# Substitutions in a minibinder against ribonuclease VapC

The target was ribonuclease VapC from the Terrabacteria group.

Target sequence: MFLLDTNVISELFRPIPNPAVLAWYDQTPKRELFLSAITVAELDQGVALLPEGRRKEGLRAAVTTLVEMDFRDRVLSFDLEAAWQYGVLVEARSRQGLSVSVNDALIAAIALSRRCVVVTRNQKDFCGVAALQIFNPFEAAESGDADGSDD

Starting binder sequence: MLEEAKERLRRMQAEGASFEELQAYLREAYANPELRDEIYNDTSGEASRLIRSVKKQMPDSAQ

The predicted pose of the binder on its target:
């Protein structure tokens, strides 16, 4: 199970997405891909802050389609099981002197409770948690170098 | 079912179907549980790329 963070989702909808991220997303069975409700809230906040108009409505439609069609029944909540992981995670990072964003801590707690691999561009935002598995699809592009080549 | 759905969607694009027509077909495809399961289990990447190409045709979406 892969839990995609907001930056990975946002990359997929850029005009020219990173080819390695696209390739990974396209070749991974969608049944293995999950969002957290935290990511959905972040996407919805982005919509809510736009001025009224066609751009806001277009983005709202895109977020709705993502949640209701692409990730139907695959949006994970911050539930009681995740809540028990949250305290363990925050304590472990605090002992290492590492700060943690609340949203990142909530996402990591969900991933621990559901045994997901966190898919992210920013591995450092999730480091210091030994049981947490992390995958960065952006790093595959760096080794490829021919990614986005104009051949 | 998936191959037929992909072929129909490609044909609609080639014939110049509007974004609204393409989106309506996608919504219909996802409403079918058997076809939806085939879309979710696809590992070839073809369904994913085709669906994304439709979303990029949104008239007012720069992103």
């Amino acid at each position: 199970m892969f839990l995609l963070d907001t930056n990975v989702i946002s990359e997929l909808f850029r005009p020219i997405p990173n080819p390695a991220v696209l390739a990974w997303y396209d070749q991974t069975p969608k049944r293995e891909l999950f969002l957290s409700a935290i990511t959905v809230a972040e996407l919805d906040q982005g919509v809510a802050l736009l001025p009224e108009g066609r751009r806001k409505e277009g983005l709202r439609a895109a977020v709705t389609t993502l949640v209701e069609m692409d990730f139907r029944d695959r949006v994970l909540s911050f539930d009681l099981e995740a809540a028990w992981q949250y305290g363990v995670l925050v304590e472990a990072r605090s002992r290492q002197g590492l700060s943690v964003s609340v949203n990142d801590a909530l996402i990591a707690a969900i991933a621990l409770s559901r045994r997901c691999v966190v898919v992210t561009r920013n591995q450092k935002d999730f480091c210091g948690v030994a049981a947490l598995q992390i995958f960065n699809p952006f790093e595959a592009a760096e080794s490829g170098d021919a990614d986005g080549s104009d051949d | 079912m998936l191959e037929e759905a992909k072929e129909r969607l490609r044909r609609m694009q080639a014939e110049g179907a509007s974004f609204e027509e393409l989106q309506a077909y996608l919504r219909e495809a996802y409403a079918n549980p058997e076809l939806r399961d085939e879309i979710y289990n696809d590992t070839s990447g073809e369904a994913s790329r085709l669906i994304r190409s439709v979303k990029k045709q949104m008239p007012d979406s720069a992103q």

Every structure and binding effect described here was computed, and none was measured.

## Round 1

The binder's Arg36, which lay against target Arg72 despite their like charges, changed to Gln. Binder Thr43, a loop residue resting on target Pro29, became Asp.

The variant came out behind the starting baseline in the prediction. It could not be placed reliably on the target, leaving the cause uncertain, though a charged Asp may suit the nonpolar proline ring poorly.

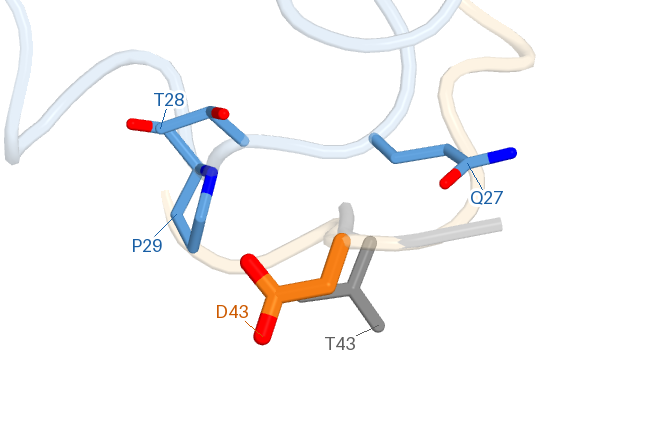
Thr43 to Asp, overlaid on the earlier pose near target Thr28 and Pro29, with the old side chain gray, the new one orange and target residues blue. These views use one predicted model apiece and draw its polar contacts as dashes; the description keeps to bonds found in a majority of the models.

## Round 2

Lys55, in the binder's fourth helix, formed a salt bridge with target Asp70 and was replaced by Tyr.

The prediction was essentially level, so the baseline stood. The tyrosine hydrogen-bonded to Asp70 and packed against target Phe13, Thr65 and Leu66, perhaps just offsetting the lost charge pair.

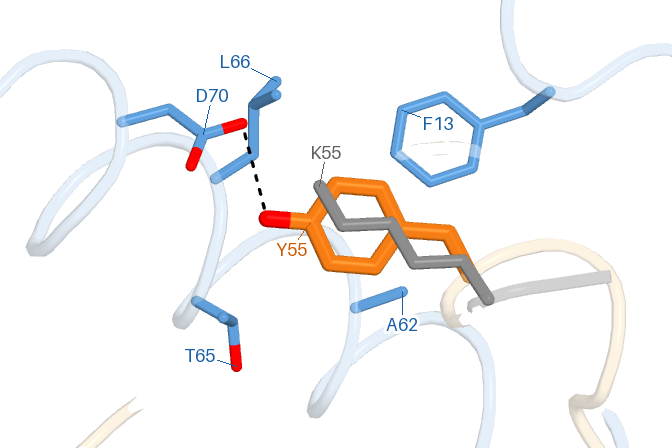
Lys55 to Tyr, with target Phe13, Thr65, Leu66 and Asp70.

## Round 3

Binder Phe19 in the second helix and Pro59 in the fourth both became Ala. Neither had touched the target consistently.

This pair scored far above the baseline and was carried forward. The alanines made no steady contacts either, and binder Met58 left target Gly58, so contacts do not explain the gain. Removing a proline may have steadied the fourth helix, but neither substitution was tested alone.

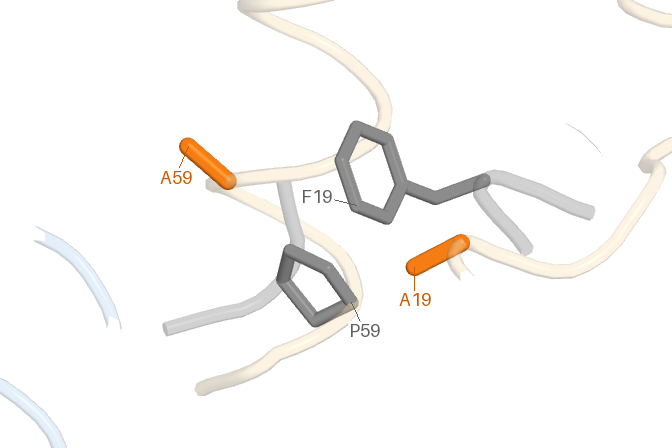
Phe19 to Ala and Pro59 to Ala, with no target residue near enough to draw.

## Round 4

Binder Arg36, beside target Arg72, became Lys, and Ser48 became Pro. The serine, in the fourth helix, had hydrogen-bonded to target Asp26 and Lys30.

The prediction put the variant far behind, with no dependable binding arrangement. Proline lacks a hydroxyl and can disrupt a helix, making it a plausible but unproven cause.

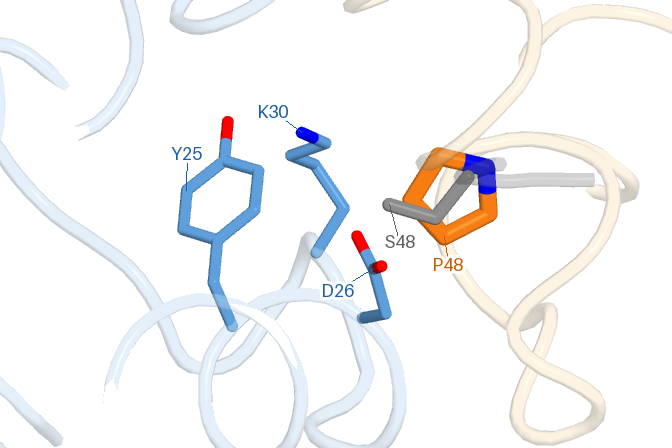
Ser48 to Pro, with target Tyr25, Asp26 and Lys30.

## Round 5

Leu26 to Glu altered a second-helix binder residue that only grazed target Met69. It came with Thr43 to Asp, beside target Pro29.

The result scored below the baseline. Glu26 packed on target Thr65 near the like-charged Asp70, while Asp43 lost steady contact. The binder shifted, breaking the backbone hydrogen bonds from its Tyr40 to target Lys30 and Arg31. Charge repulsion may have contributed.

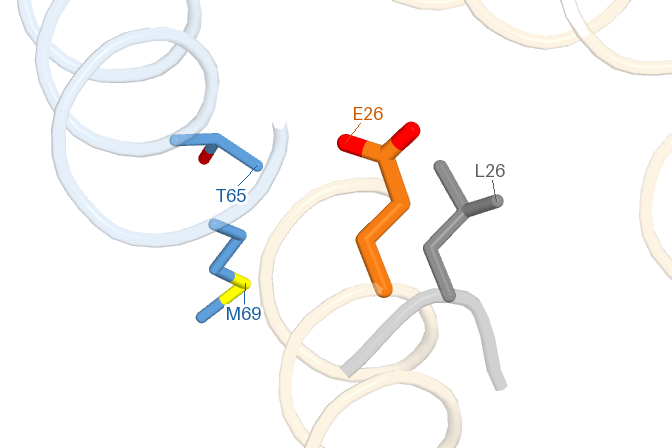
Leu26 to Glu, with target Thr65 and Met69.

## Round 6

Binder Arg27, which leaned on target Met69 from the second helix, became Lys. Arg36, against target Arg72, became Gln.

Together they came out behind in the prediction. Lys27 still reached Met69, but Gln36 scarcely met Arg72. Removing the like-charge pairing brought no net benefit here, possibly because the arginines had offered useful packing surface.

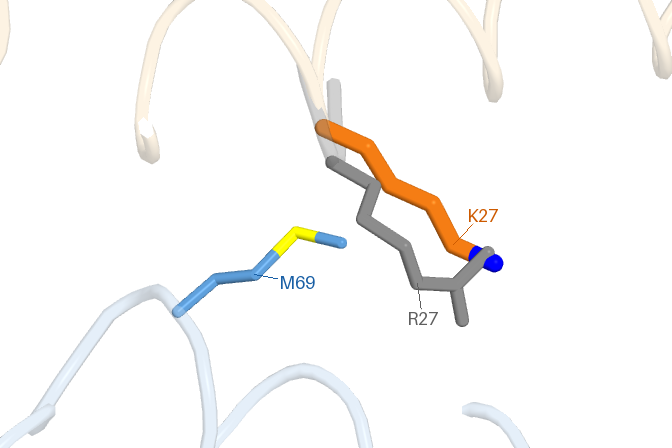
Arg27 to Lys, with target Met69.

## Round 7

Tyr30, in the binder's second helix, packed on target Met69 and hydrogen-bonded to Asp70. It changed to Asn, while Gln63, at the binder's tip and just brushing target Arg54, changed to Arg.

The variant scored far below the baseline and had no reliable placement. Asn is probably too short to do both of tyrosine's jobs, although the added positive charge near Arg54 may also have mattered.

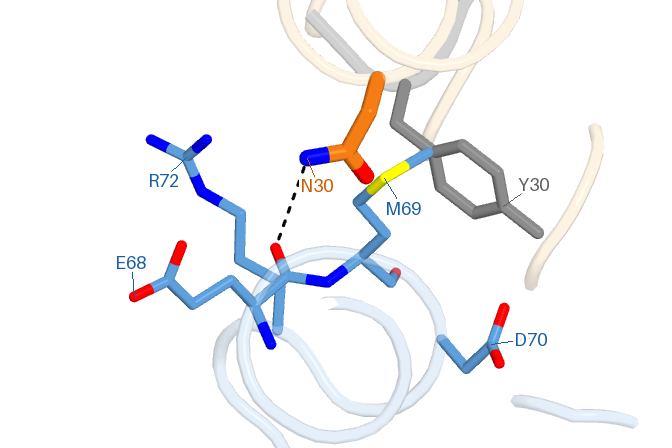
Tyr30 to Asn, with target Met69 and Asp70.

## Round 8

Tyr40 to Gln was paired with Gln63 to Lys, at the fringe near target Arg54. From the binder's third helix, Tyr40 had packed against target Lys30, Arg31, Asp70 and Arg74, hydrogen-bonding to the backbones of Lys30, Arg31 and Met69.

The baseline stayed ahead in the prediction. Gln40 kept the backbone bonds to Lys30 and Arg31 but packed only on Lys30, and binder Arg36 left target Arg72. Lys63 remained peripheral, and the effects of the two substitutions could not be separated.

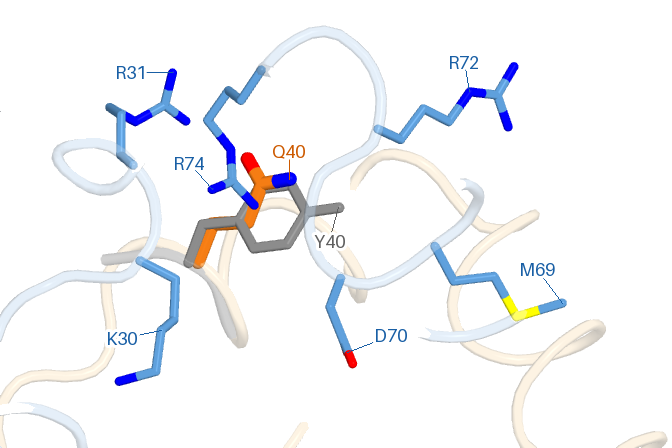
Tyr40 to Gln, with target Lys30, Arg31, Met69, Asp70 and Arg74.

## Round 9

Ile51, a fourth-helix binder residue without steady target contacts, became Lys.

This single substitution fell far behind in the prediction, and no trustworthy complex emerged. In the baseline arrangement, the lysine would lie near target Leu12, Leu22 and Tyr25. A charge may have been costly in those nonpolar surroundings, or may have disturbed the binder's own packing.

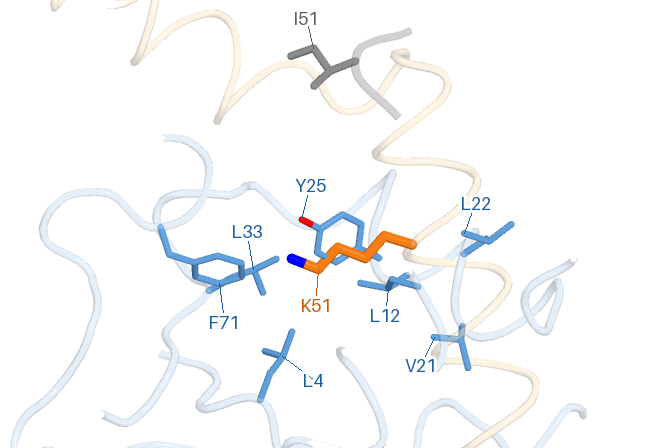
Ile51 to Lys, overlaid on the earlier pose near target Leu12, Leu22 and Tyr25.

## Round 10

Binder Ser48, the hydrogen-bond partner of target Asp26 and Lys30, became Ala. Ala62, lightly touching target Arg54, became Trp.

The pair scored far below the baseline, without a convincing position on the target. Alanine suits helices, so the missing hydroxyl or the tryptophan's bulk seemed likelier explanations than helix disruption.

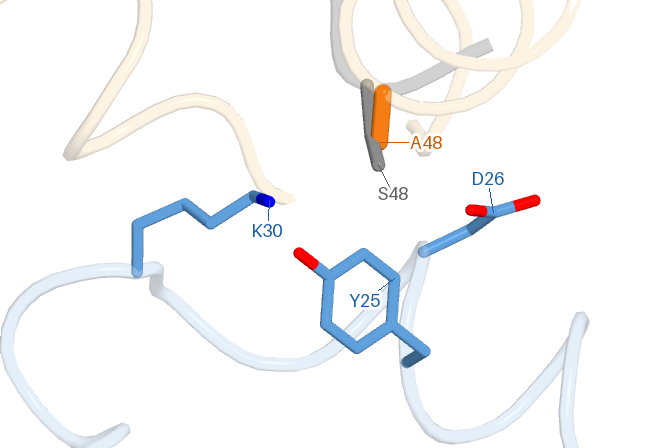
Ser48 to Ala, with target Tyr25, Asp26 and Lys30.

## Round 11

Tyr30 to Arg was the only substitution, at the binder position contacting target Met69 and Asp70.

It came out far behind in the prediction, and the binder's placement became uncertain. Arginine could in principle pair with Asp70, but would bring positive charge near target Arg72. As with Asn, losing the aromatic ring probably removed important packing.

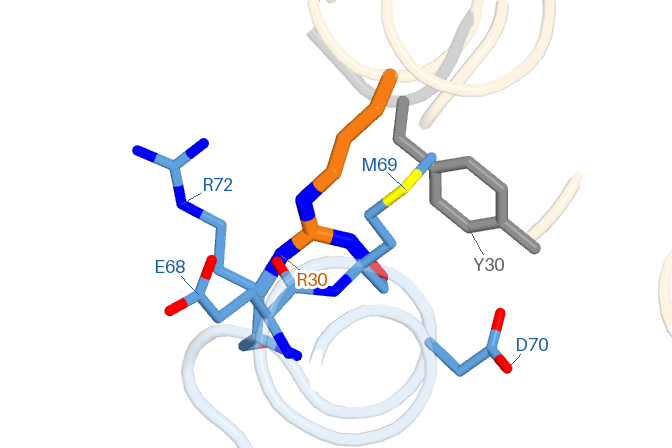
Tyr30 to Arg, with target Met69, Asp70 and Arg72.

## Round 12

Binder Arg36, against target Arg72, became Ser. Tyr40, with its broad contacts around target Lys30 and Arg31, became Val.

The variant scored about even with the baseline and was not adopted. Ser36 hardly reached Arg72, while Val40 kept both backbone-to-backbone bonds and the Lys30 packing. Binder Leu26, Tyr30 and Arg52 gained packing on target Thr65, Asp70 and Leu12, respectively, perhaps compensating. Neither original side chain appeared indispensable.

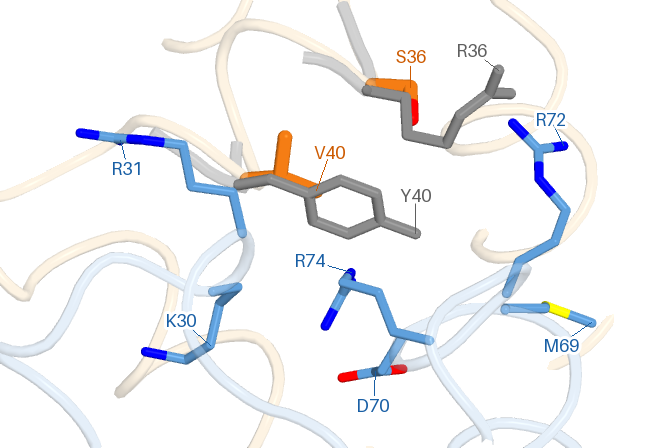
Tyr40 to Val and Arg36 to Ser, with target Lys30, Arg31 and Arg72.

## Round 13

Ile39, in the binder's third helix and only glancing off target Lys30, was shortened to Val.

The prediction placed it far behind. Valine touched Lys30 just as lightly, but binder Arg36 left target Arg72, and binder Ser48 lost its bond to Lys30. The missing carbon may have supported the binder's internal packing, since direct contact explained little.

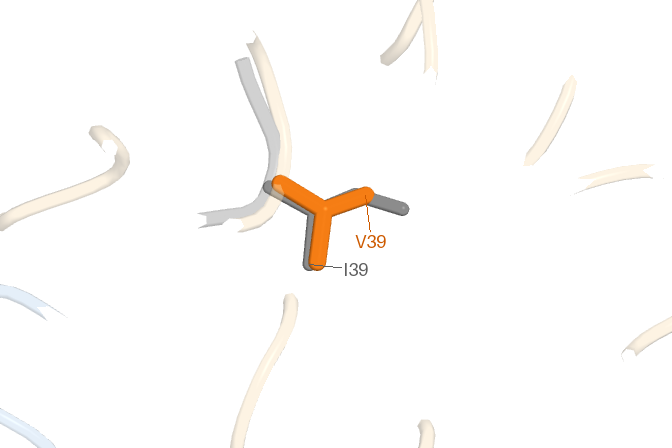
Ile39 to Val, with no target residue near enough to draw.

## Round 14

Lys55 to Tyr was tried again, now in the binder carrying Ala19 and Ala59. The lysine still formed its salt bridge with target Asp70.

This time it scored above the baseline and was kept. Tyr55 hydrogen-bonded to Asp70 and packed on target Phe13, Thr65, Leu66 and Asp70. Binder Arg52 gained target Leu12, and Met58 gained target Ala61 and Ala62, although Tyr40 left target Arg74. The earlier alanines may have let this helix seat the ring better, a reminder that a substitution's value depends on its background.

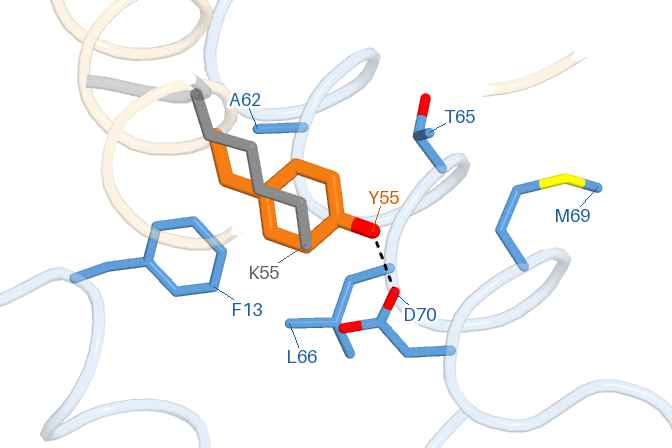
Lys55 to Tyr, with target Phe13, Thr65, Leu66 and Asp70.

## Round 15

Binder Ser48, bonded to target Asp26 and Lys30, became Phe. Ala62, which packed on target Arg54 and Arg55 and made a backbone hydrogen bond to Arg54, became Arg.

These came out behind in the prediction. Phe48 packed on Lys30 without either hydrogen bond, and Arg62 only skimmed Arg54. Both lost polar contacts and a positive charge beside two arginines could have contributed.

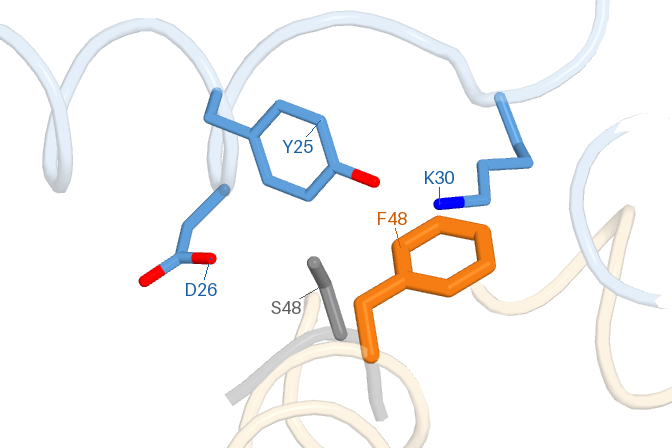
Ser48 to Phe, with target Asp26 and Lys30.

## Round 16

Binder Asp42, a loop residue grazing target Pro29, became Asn, and Arg52 became Leu. That fourth-helix arginine had packed on target Leu12, Leu22 and Tyr25 while forming a salt bridge with Asp26.

The variant scored below the baseline. Asn42 bonded to the Asp26 backbone and Leu52 packed on target Leu12 and Phe13, but the salt bridge and both Ser48 hydrogen bonds disappeared. The new contacts probably did not make up for that polar network.

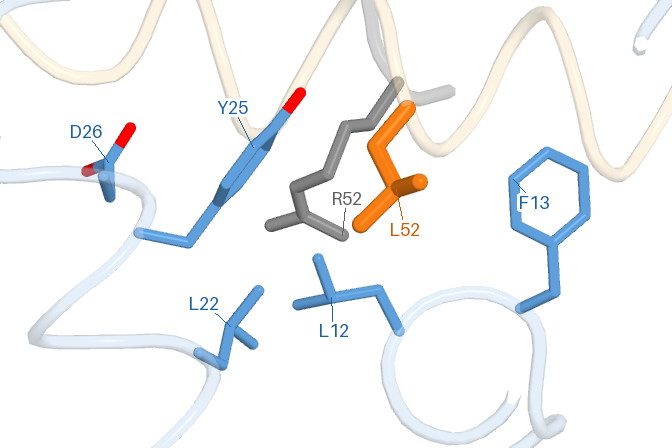
Arg52 to Leu, with target Leu12, Phe13, Leu22, Tyr25 and Asp26.

## Round 17

Tyr55 to Phe removed just the hydroxyl through which this binder residue hydrogen-bonded to target Asp70.

Phenylalanine came out behind in the prediction. It retained the ring's packing partners but lost the Asp70 bond, and binder Ser48 lost its bond to target Lys30. This close comparison suggested that the hydroxyl itself contributed.

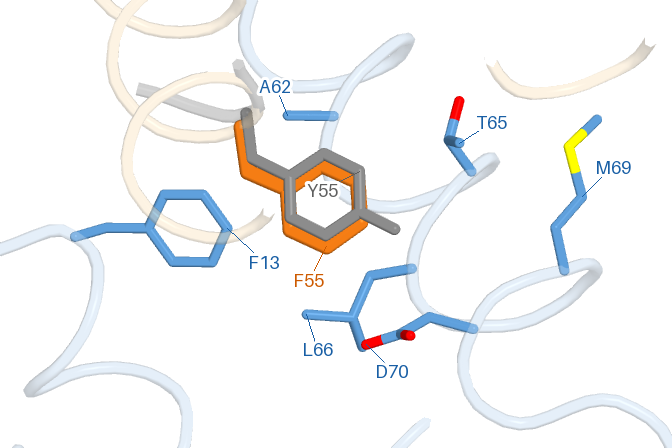
Tyr55 to Phe, with target Phe13, Thr65, Leu66 and Asp70.

## Round 18

Gln23, hydrogen-bonded to target Thr65 from the binder's second helix, became Glu. Binder Asp60, by then without steady target contact, became Asn.

The pair scored above the baseline and replaced it. Glu23 kept the Thr65 bond, binder Arg27 added another, and Asn60 made no lasting contact. Glu23 may have oriented Arg27, one helical turn away, though neither substitution could be credited alone.

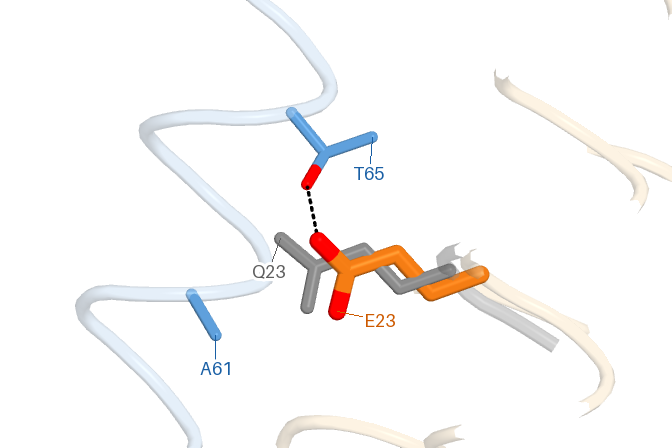
Gln23 to Glu, with target Ala61 and Thr65.

## Round 19

Binder Asp37, salt-bridged to target Arg31 from the third helix, became Tyr. Tyr55, spanning target Phe13, Thr65, Leu66 and Asp70, became Trp.

The prediction left this variant far behind. Tyr37 made no steady contact. Trp55 kept the Asp70 hydrogen bond but exchanged target Thr65 for Tyr25, and binder Glu23 and Arg27 lost their Thr65 bonds. The missing salt bridge, the larger ring or both may have been responsible.

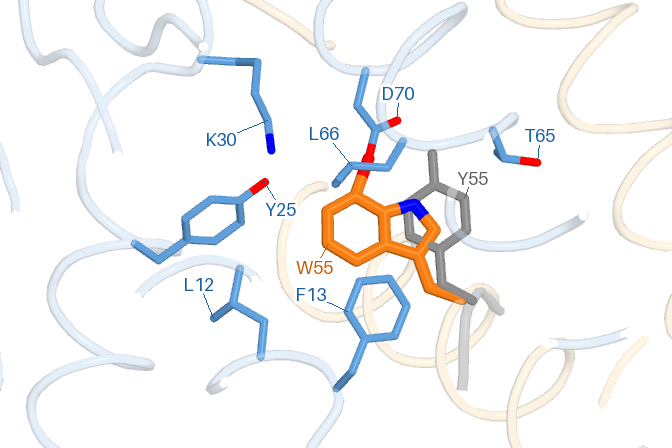
Tyr55 to Trp, with target Phe13, Tyr25, Thr65, Leu66 and Asp70.

## The resulting design

The best design came from round 18 and carried Phe19 to Ala, Gln23 to Glu, Lys55 to Tyr, Pro59 to Ala and Asp60 to Asn. It scored far above the starting binder, with a confidently predicted interface.

Final binder sequence: MLEEAKERLRRMQAEGASAEELEAYLREAYANPELRDEIYNDTSGEASRLIRSVYKQMANSAQ

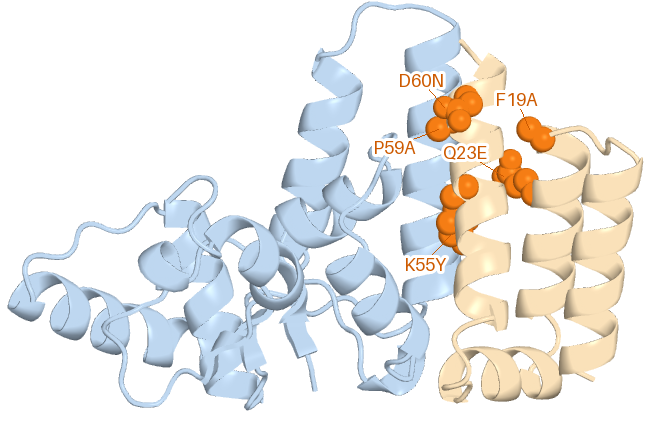
The final complex, with the target pale blue, the binder pale orange and side chains differing from the start as orange spheres.

## What this target favors

The predictions favored tyrosines at binder positions 30 and 55, both hydrogen-bonding to target Asp70. Tyr30 also covered target Met69, while Tyr55 lay against target Phe13, Thr65 and Leu66.

Around target Asp26, they favored small, polar Ser48 and long, positive Arg52, though these were only changed alongside other residues. Binder Glu23 and Arg27 shared target Thr65, Arg27 also paired with target Glu68, and binder Asp37 paired with target Arg31. Position 40 held target Lys30 and Arg31 through its backbone and tolerated Val alongside Ser36.

Away from the main contacts, the predictions favored Ile at binder positions 39 and 51, and Ala at 19 and 59 as a pair. They argued against a charge at 51, a shorter side chain at 39 and the loss of either tyrosine at Asp70. More tentatively, they discouraged acids at 26 and 43 and bulky residues at 62.